The surface this binder covers on its target, a DUF1893 domain-containing protein, spans a stretch of strand, the end of a neighboring helix and the loop that follows. The design is a helical minibinder of 79 residues. Nothing here is measured: structures and effects on binding are all computed.

Target sequence: MRPSLELFSDSLRVFSSAGKWLHPLFELEDFLAGSSLARDALSLRDRIVGKAAALLIARLGIRRVHAEILSEPGKEVLEAARVSLSWDQLVPVISCRTESDLAGIQDPQEAYALLRQRAGR

Starting binder: SAEIERQLREIFKEAKKVKKEYPGLSASEQAKITQDRAAKLFPKTSKKRLFFLSHFVINQLSLSYEKILKALEKLMKAQ

Each candidate is made from the reference, the best design so far, and compared with it. The starting binder is the first reference.

Binder Asn59, in helix 3, lies against target Arg13, Val14 and Phe15 and hydrogen-bonds to Arg13 and Ser16. True or false: with N59D, the binder no longer binds as well as the reference? True, it is predicted to bind far less well. Asp59 forms a salt bridge with target Arg13 but loses the hydrogen bonds and leaves Val14 and Phe15. An ion pair apparently cannot make up for the neutral amide's fit.

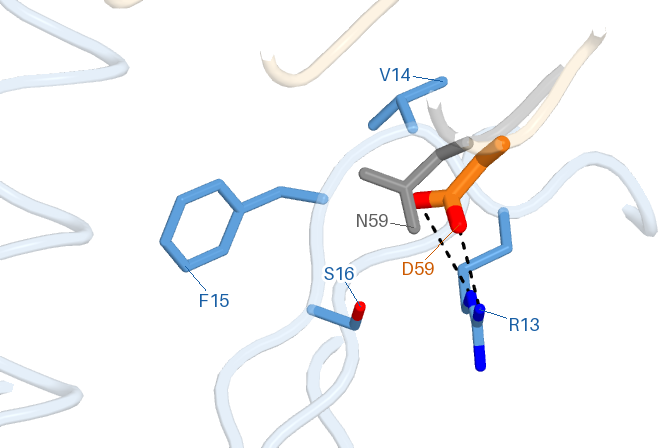
N59D, with the old side chain gray, the new one orange, and target Arg13, Val14, Phe15 and Ser16 blue. In every panel, a dashed line is a polar contact in that particular model; the text counts only contacts that most of the models share.

Binder Ala27 grazes target Arg13 and Ser16, while binder Phe51 rests on target Phe15, Glu27, Asp30 and Phe31. Is binding gained or reduced with A27W and F51I? Greatly reduced, by prediction. Trp27 reaches target Pro3, but Ile51 keeps only target Asp30. Lost aromatic packing is a likely cause, though either replacement could be responsible.

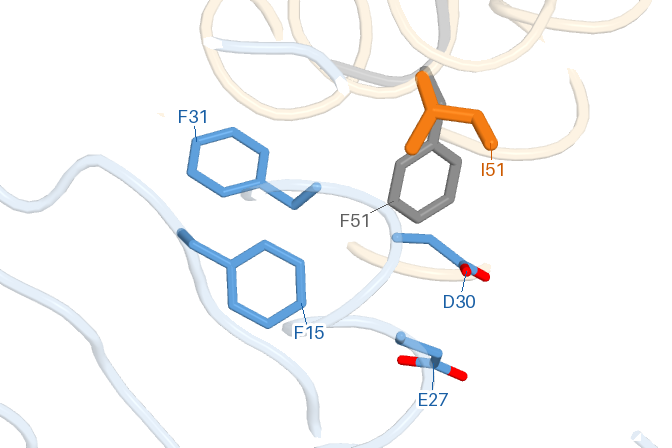
F51I beside target Phe15, Glu27, Asp30 and Phe31.

Binder Ala78, in helix 4, just brushes target Ala38. Would you keep the A78V candidate or drop it? Either way; predicted binding hardly shifts, and the reference stays. Val78 makes no lasting target contact, which probably explains the indifference.

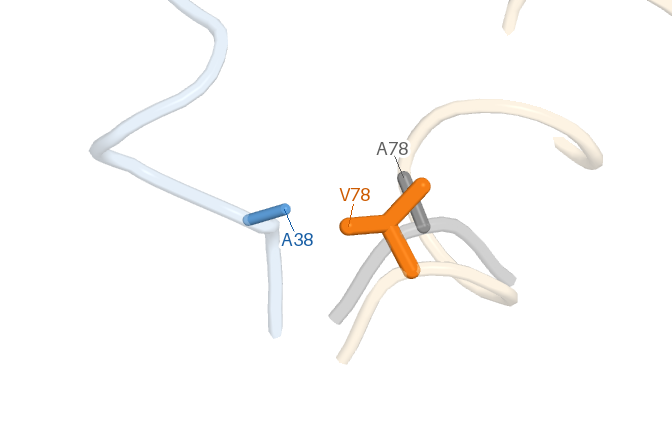
A78V near target Ala38.

Binder Asn59 hydrogen-bonds to the target strand, and its neighbor Gln60 leans on target Leu12. Does the candidate with N59L and Q60H still hold on as well as before? No, it is predicted to hold on less well. Leu59 preserves the packing but has no side-chain hydrogen bonds, while His60 trades target Leu12 for a hydrogen bond to Arg13's backbone. Binder Phe56 and Leu63 also lose their packing, so the cost may be shared.

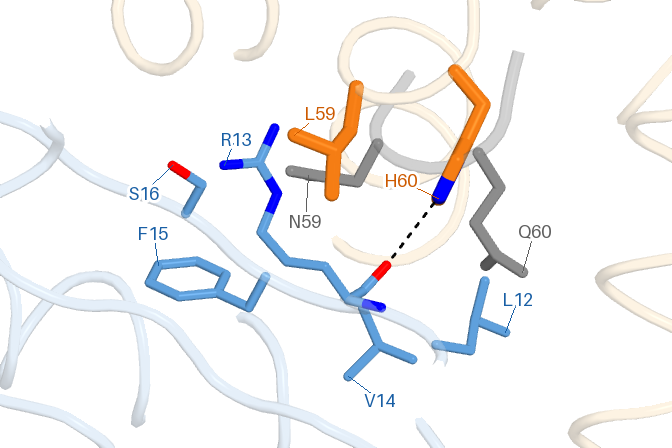
N59L and Q60H along target Leu12 through Ser16.

Binder Phe52 covers target Phe31, Gly34, Ser35 and Leu37, and binder Leu75 touches target Ser9. Could you kindly tell me whether the candidate with F52L and L75M loses or gains affinity? It loses a great deal of predicted affinity. The binder cannot be placed reliably, so no new contacts are available to explain the loss.

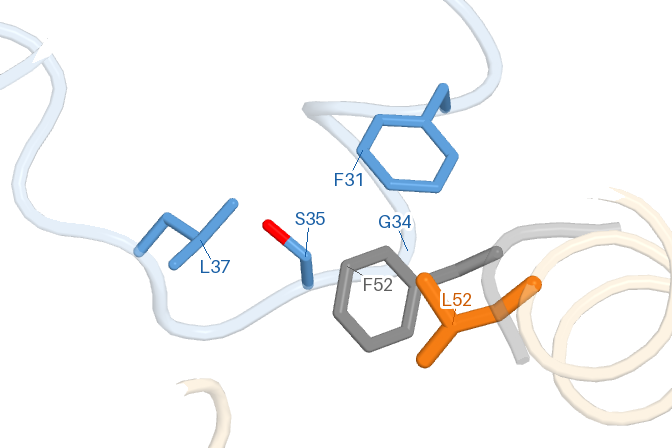
F52L with target Phe31, Gly34, Ser35 and Leu37.

Binder Lys74, in helix 4, only skims target Asp10. True or false: K74V leaves the binder weaker than the reference? True, modelled binding is weaker. Val74 has no stable target contact, and removing a positive charge near the aspartate may cost a loose attraction.

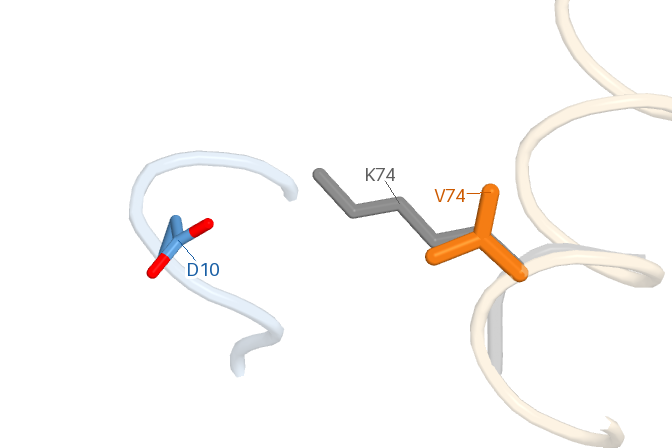
K74V near target Asp10.

Binder Ala27 lightly touches target Arg13 and Ser16, as binder Ala78 does target Ala38. Is binding gained or reduced with A27S and A78G? Reduced, in the model. Both new residues remain marginal to the interface, while binder Phe56 loses target Phe31 and binder Leu63 loses target Leu12. Serine and glycine favor helices less than alanine does, which might loosen helices 2 and 4.

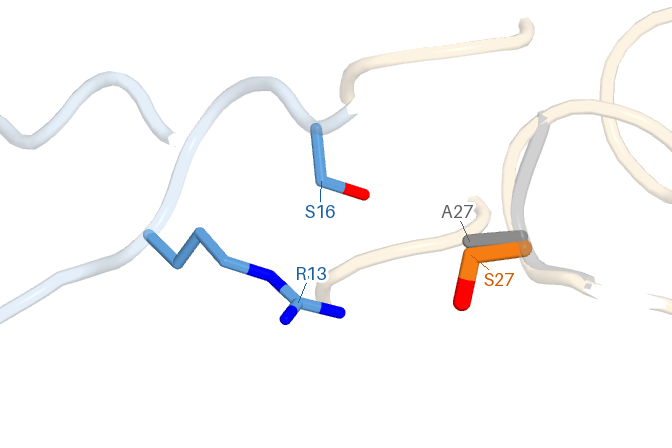
A27S near target Arg13 and Ser16.

Binder Lys48, in helix 3, grazes target Ala33 and Gly34, and binder Leu75 sits against target Ser9. Would you keep or drop the candidate with K48A and L75F? Drop it; predicted binding suffers badly. Ala48 only brushes target Gly34, while Phe75 retains target Ser9 and adds Leu37 and Leu42. These contacts do not explain the decline.

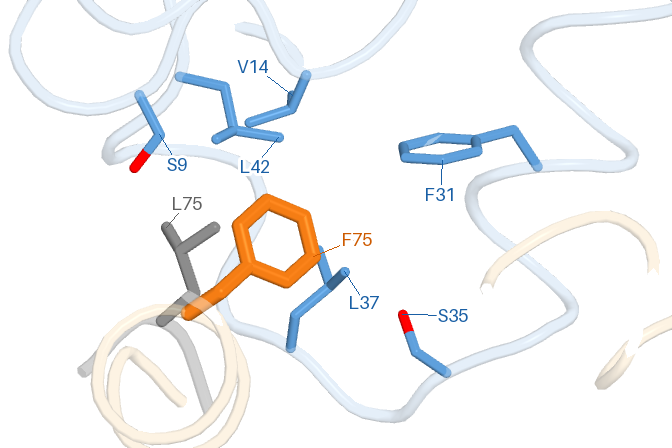
L75F among target Ser9, Val14, Phe31, Ser35, Leu37 and Leu42.

Binder Phe51 and Phe52 share target Phe31, with the first also reaching target Phe15 and the second target Leu37. With F51Y and F52Y, does the binder still hold on as well? No, its computed hold is far weaker. No dependable binding arrangement emerges. Burying a hydroxyl against this largely nonpolar patch may be costly, though neither replacement is tested alone.

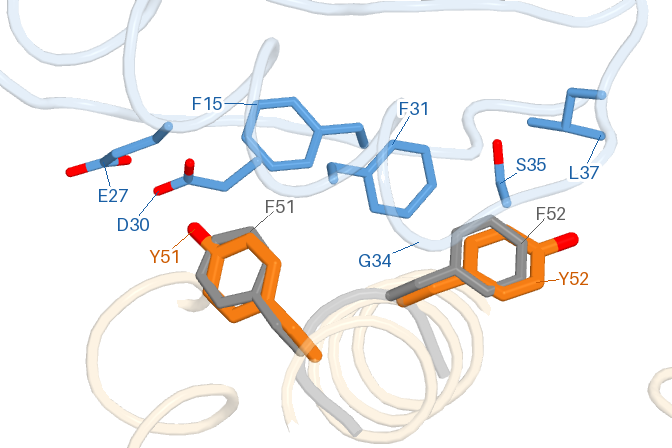
F51Y and F52Y with target Phe15, Glu27, Asp30, Phe31, Gly34, Ser35 and Leu37.

Binder Lys48 scarcely reaches target Ala33 and Gly34, while binder Phe52 spreads over target Phe31, Gly34, Ser35 and Leu37. Would you please tell me whether K48N with F52M loses or gains affinity? It gains predicted affinity, and both replacements enter the reference. Asn48 settles on target Ala33, and Met52 keeps target Phe31 and Gly34. Binder Arg49 now hydrogen-bonds to the backbone of target Gly34, and binder Leu75 reaches target Leu42. A shorter residue at 48 and a flexible one at 52 may together seat helix 3 better.

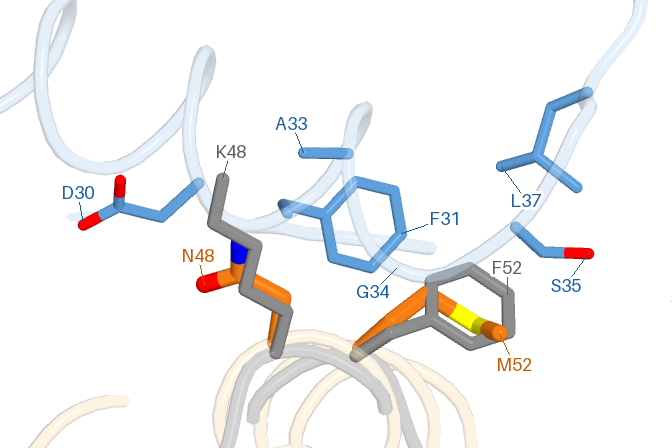
F52M and K48N beside target Asp30, Phe31, Ala33, Gly34, Ser35 and Leu37.

Binder Ala27, in helix 2, still makes only glancing contact with target Arg13 and Ser16. True or false: with A27N, the binder falls short of the new reference? True, it is predicted to bind much less well. Asn27 is equally peripheral, and binder Gln60 gains a hydrogen bond to target Arg13's backbone, so the contacts leave the loss unexplained.

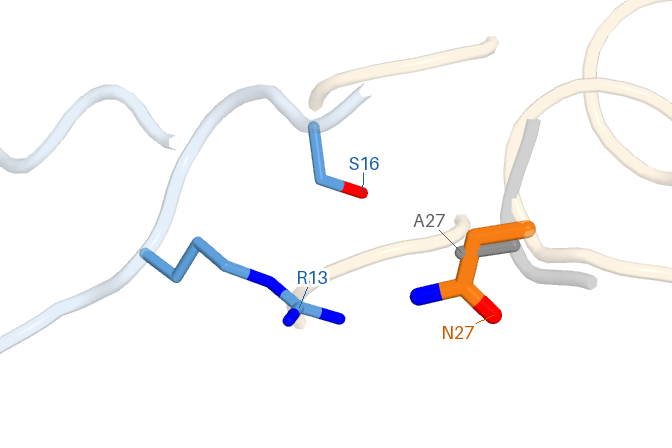
A27N near target Arg13 and Ser16.

Binder Phe51 nestles among target Phe15, Glu27, Asp30 and Phe31. Is binding gained or reduced with F51W? Gained, by prediction, and this candidate becomes the reference. Trp51 keeps those partners and adds a hydrogen bond to target Glu27's backbone, while binder Asn48 gains target Asp30. The indole probably suits this site because it combines a broad aromatic face with an NH donor.

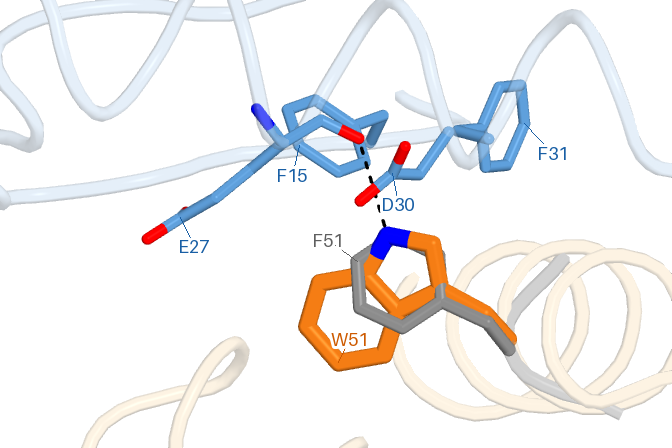
F51W among target Phe15, Glu27, Asp30 and Phe31.

Binder Ile4, in helix 1, only grazes target Ser35. Would you keep I4Y or drop it? Drop it; modelled binding suffers greatly. Tyr4 finds no consistent partner on the target. The interface offers little explanation, though the larger ring might disturb the binder's own packing.

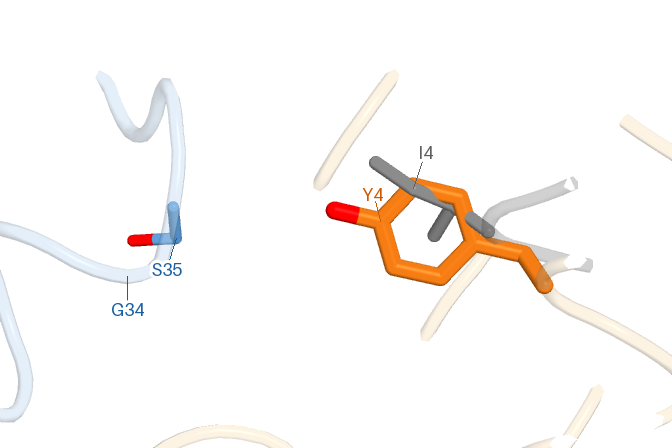
I4Y near target Gly34 and Ser35.

Binder Asn48 now rests on target Asp30 and Ala33, and binder Gln60 on target Leu12. Does the candidate with N48L and Q60L hold on as well as before? No, it is expected to hold on far less well. Its position on the target is uncertain. One or both sites may prefer a polar amide, which can stay partly in water, to a greasy leucine.

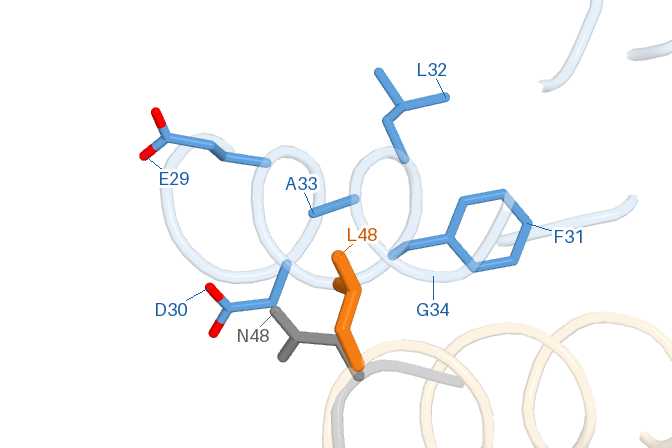
N48L laid onto the earlier design's pose, beside target Glu29 through Gly34.

Binder Met52 lies on target Phe31 and Gly34. Binder Leu75 touches target Ser9 and Leu42 and shares a backbone hydrogen bond with target Ala38. May I ask whether M52Y with L75R loses or gains affinity? It loses heavily, in the model. The binder shifts, with Tyr52 against target Ser84 and Arg75 in a salt bridge with target Glu79. Binder Arg49 loses target Gly34, and binder Asn59 leaves target Val14 and Phe15. The original site may be a poor home for the added bulk or charge.

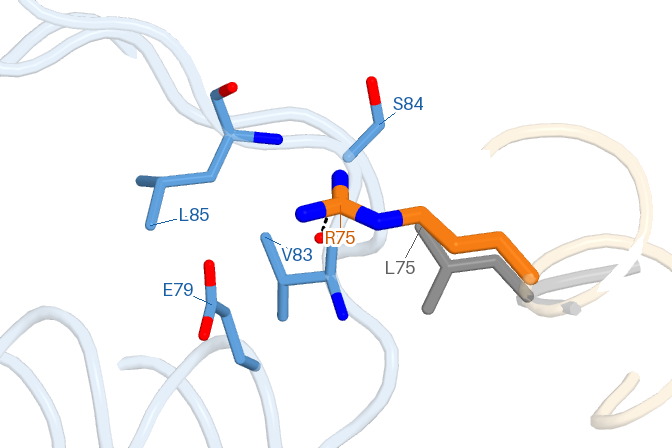
L75R, with the old binder laid onto the new pose, near target Glu79, Val83, Ser84 and Leu85.

Binder Arg49 hydrogen-bonds to target Gly34's backbone, and binder Leu72 brushes target Leu37. True or false: with R49E and L72S, binding no longer matches the reference? True, predicted binding is far weaker. No trustworthy placement results. Glutamate cannot donate arginine's hydrogen bond, and serine might weaken the packing of helix 4, so either could contribute.

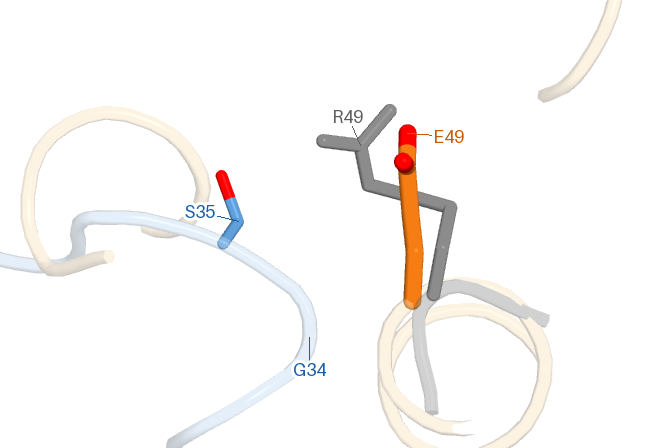
R49E laid onto the earlier design's pose, near target Gly34 and Ser35.

Binder Ser28, in helix 2, now only skims target Ser16, Ser17 and Glu27. Is binding gained or reduced with S28A? Sharply reduced, by prediction. Ala28 has no persistent target contact. The hydroxyl seems to matter, but such faint contacts do not account for so large a drop.

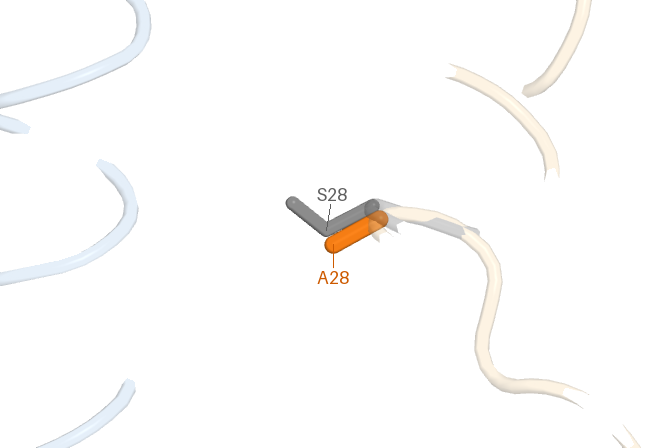
S28A, with the old binder laid onto the new pose and no target residue close enough to draw.

Binder Asn59 still fits against target Arg13, Val14 and Phe15, hydrogen-bonding to Arg13. Would you keep N59W or drop it? Drop it; computed binding suffers severely. The model cannot settle on a position for the binder. Tryptophan is probably too bulky here and unable to reproduce the amide's hydrogen bonding.

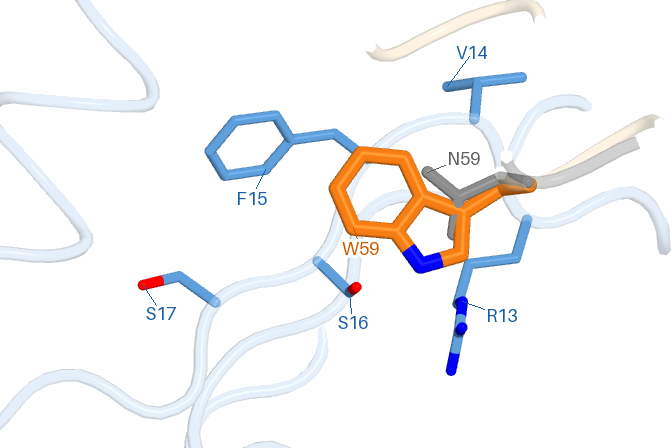
N59W laid onto the earlier design's pose, along target Arg13 through Ser17.

Which design comes out best? The one carrying K48N, F51W and F52M. It is predicted to bind far better than the starting binder, and its interface is modelled with confidence.

Final binder: SAEIERQLREIFKEAKKVKKEYPGLSASEQAKITQDRAAKLFPKTSKNRLWMLSHFVINQLSLSYEKILKALEKLMKAQ

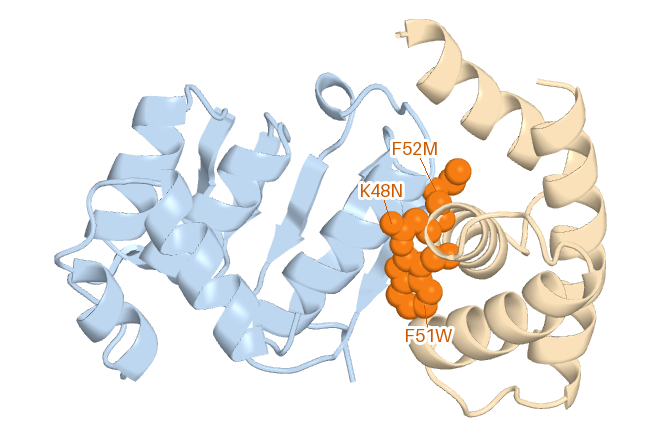
The whole final complex, with the target pale blue, the binder pale orange, and the K48N, F51W and F52M side chains as orange spheres.

What does this target want from a binder? The predictions favor a helix laid across target Phe15 and Phe31. Binder position 51 does best with a large aromatic that can donate a hydrogen bond, and tryptophan there is the only gain traced to a single replacement. Binder Asn48 and Met52, a small amide and a flexible nonpolar chain, are favored as a pair, with binder Arg49 donating to the backbone of target Gly34. Against the strand, binder position 59 favors the compact, neutral amide of asparagine. Binder His55, Phe56, Gln60 and Leu63 complete that face, while in helix 4 the positive Lys74 pairs with target Asp10 and the aliphatic Leu75 rests on target Ser9 and Leu42.

The predictions argue against aspartate or tryptophan at binder position 59 and, less certainly because the replacements come in pairs, against isoleucine at 51, leucine at 52, tyrosine at either, or replacing Leu75. They also favor keeping binder Ile4, Ala27 and Ser28, since a residue that hardly meets the target is not necessarily free to change.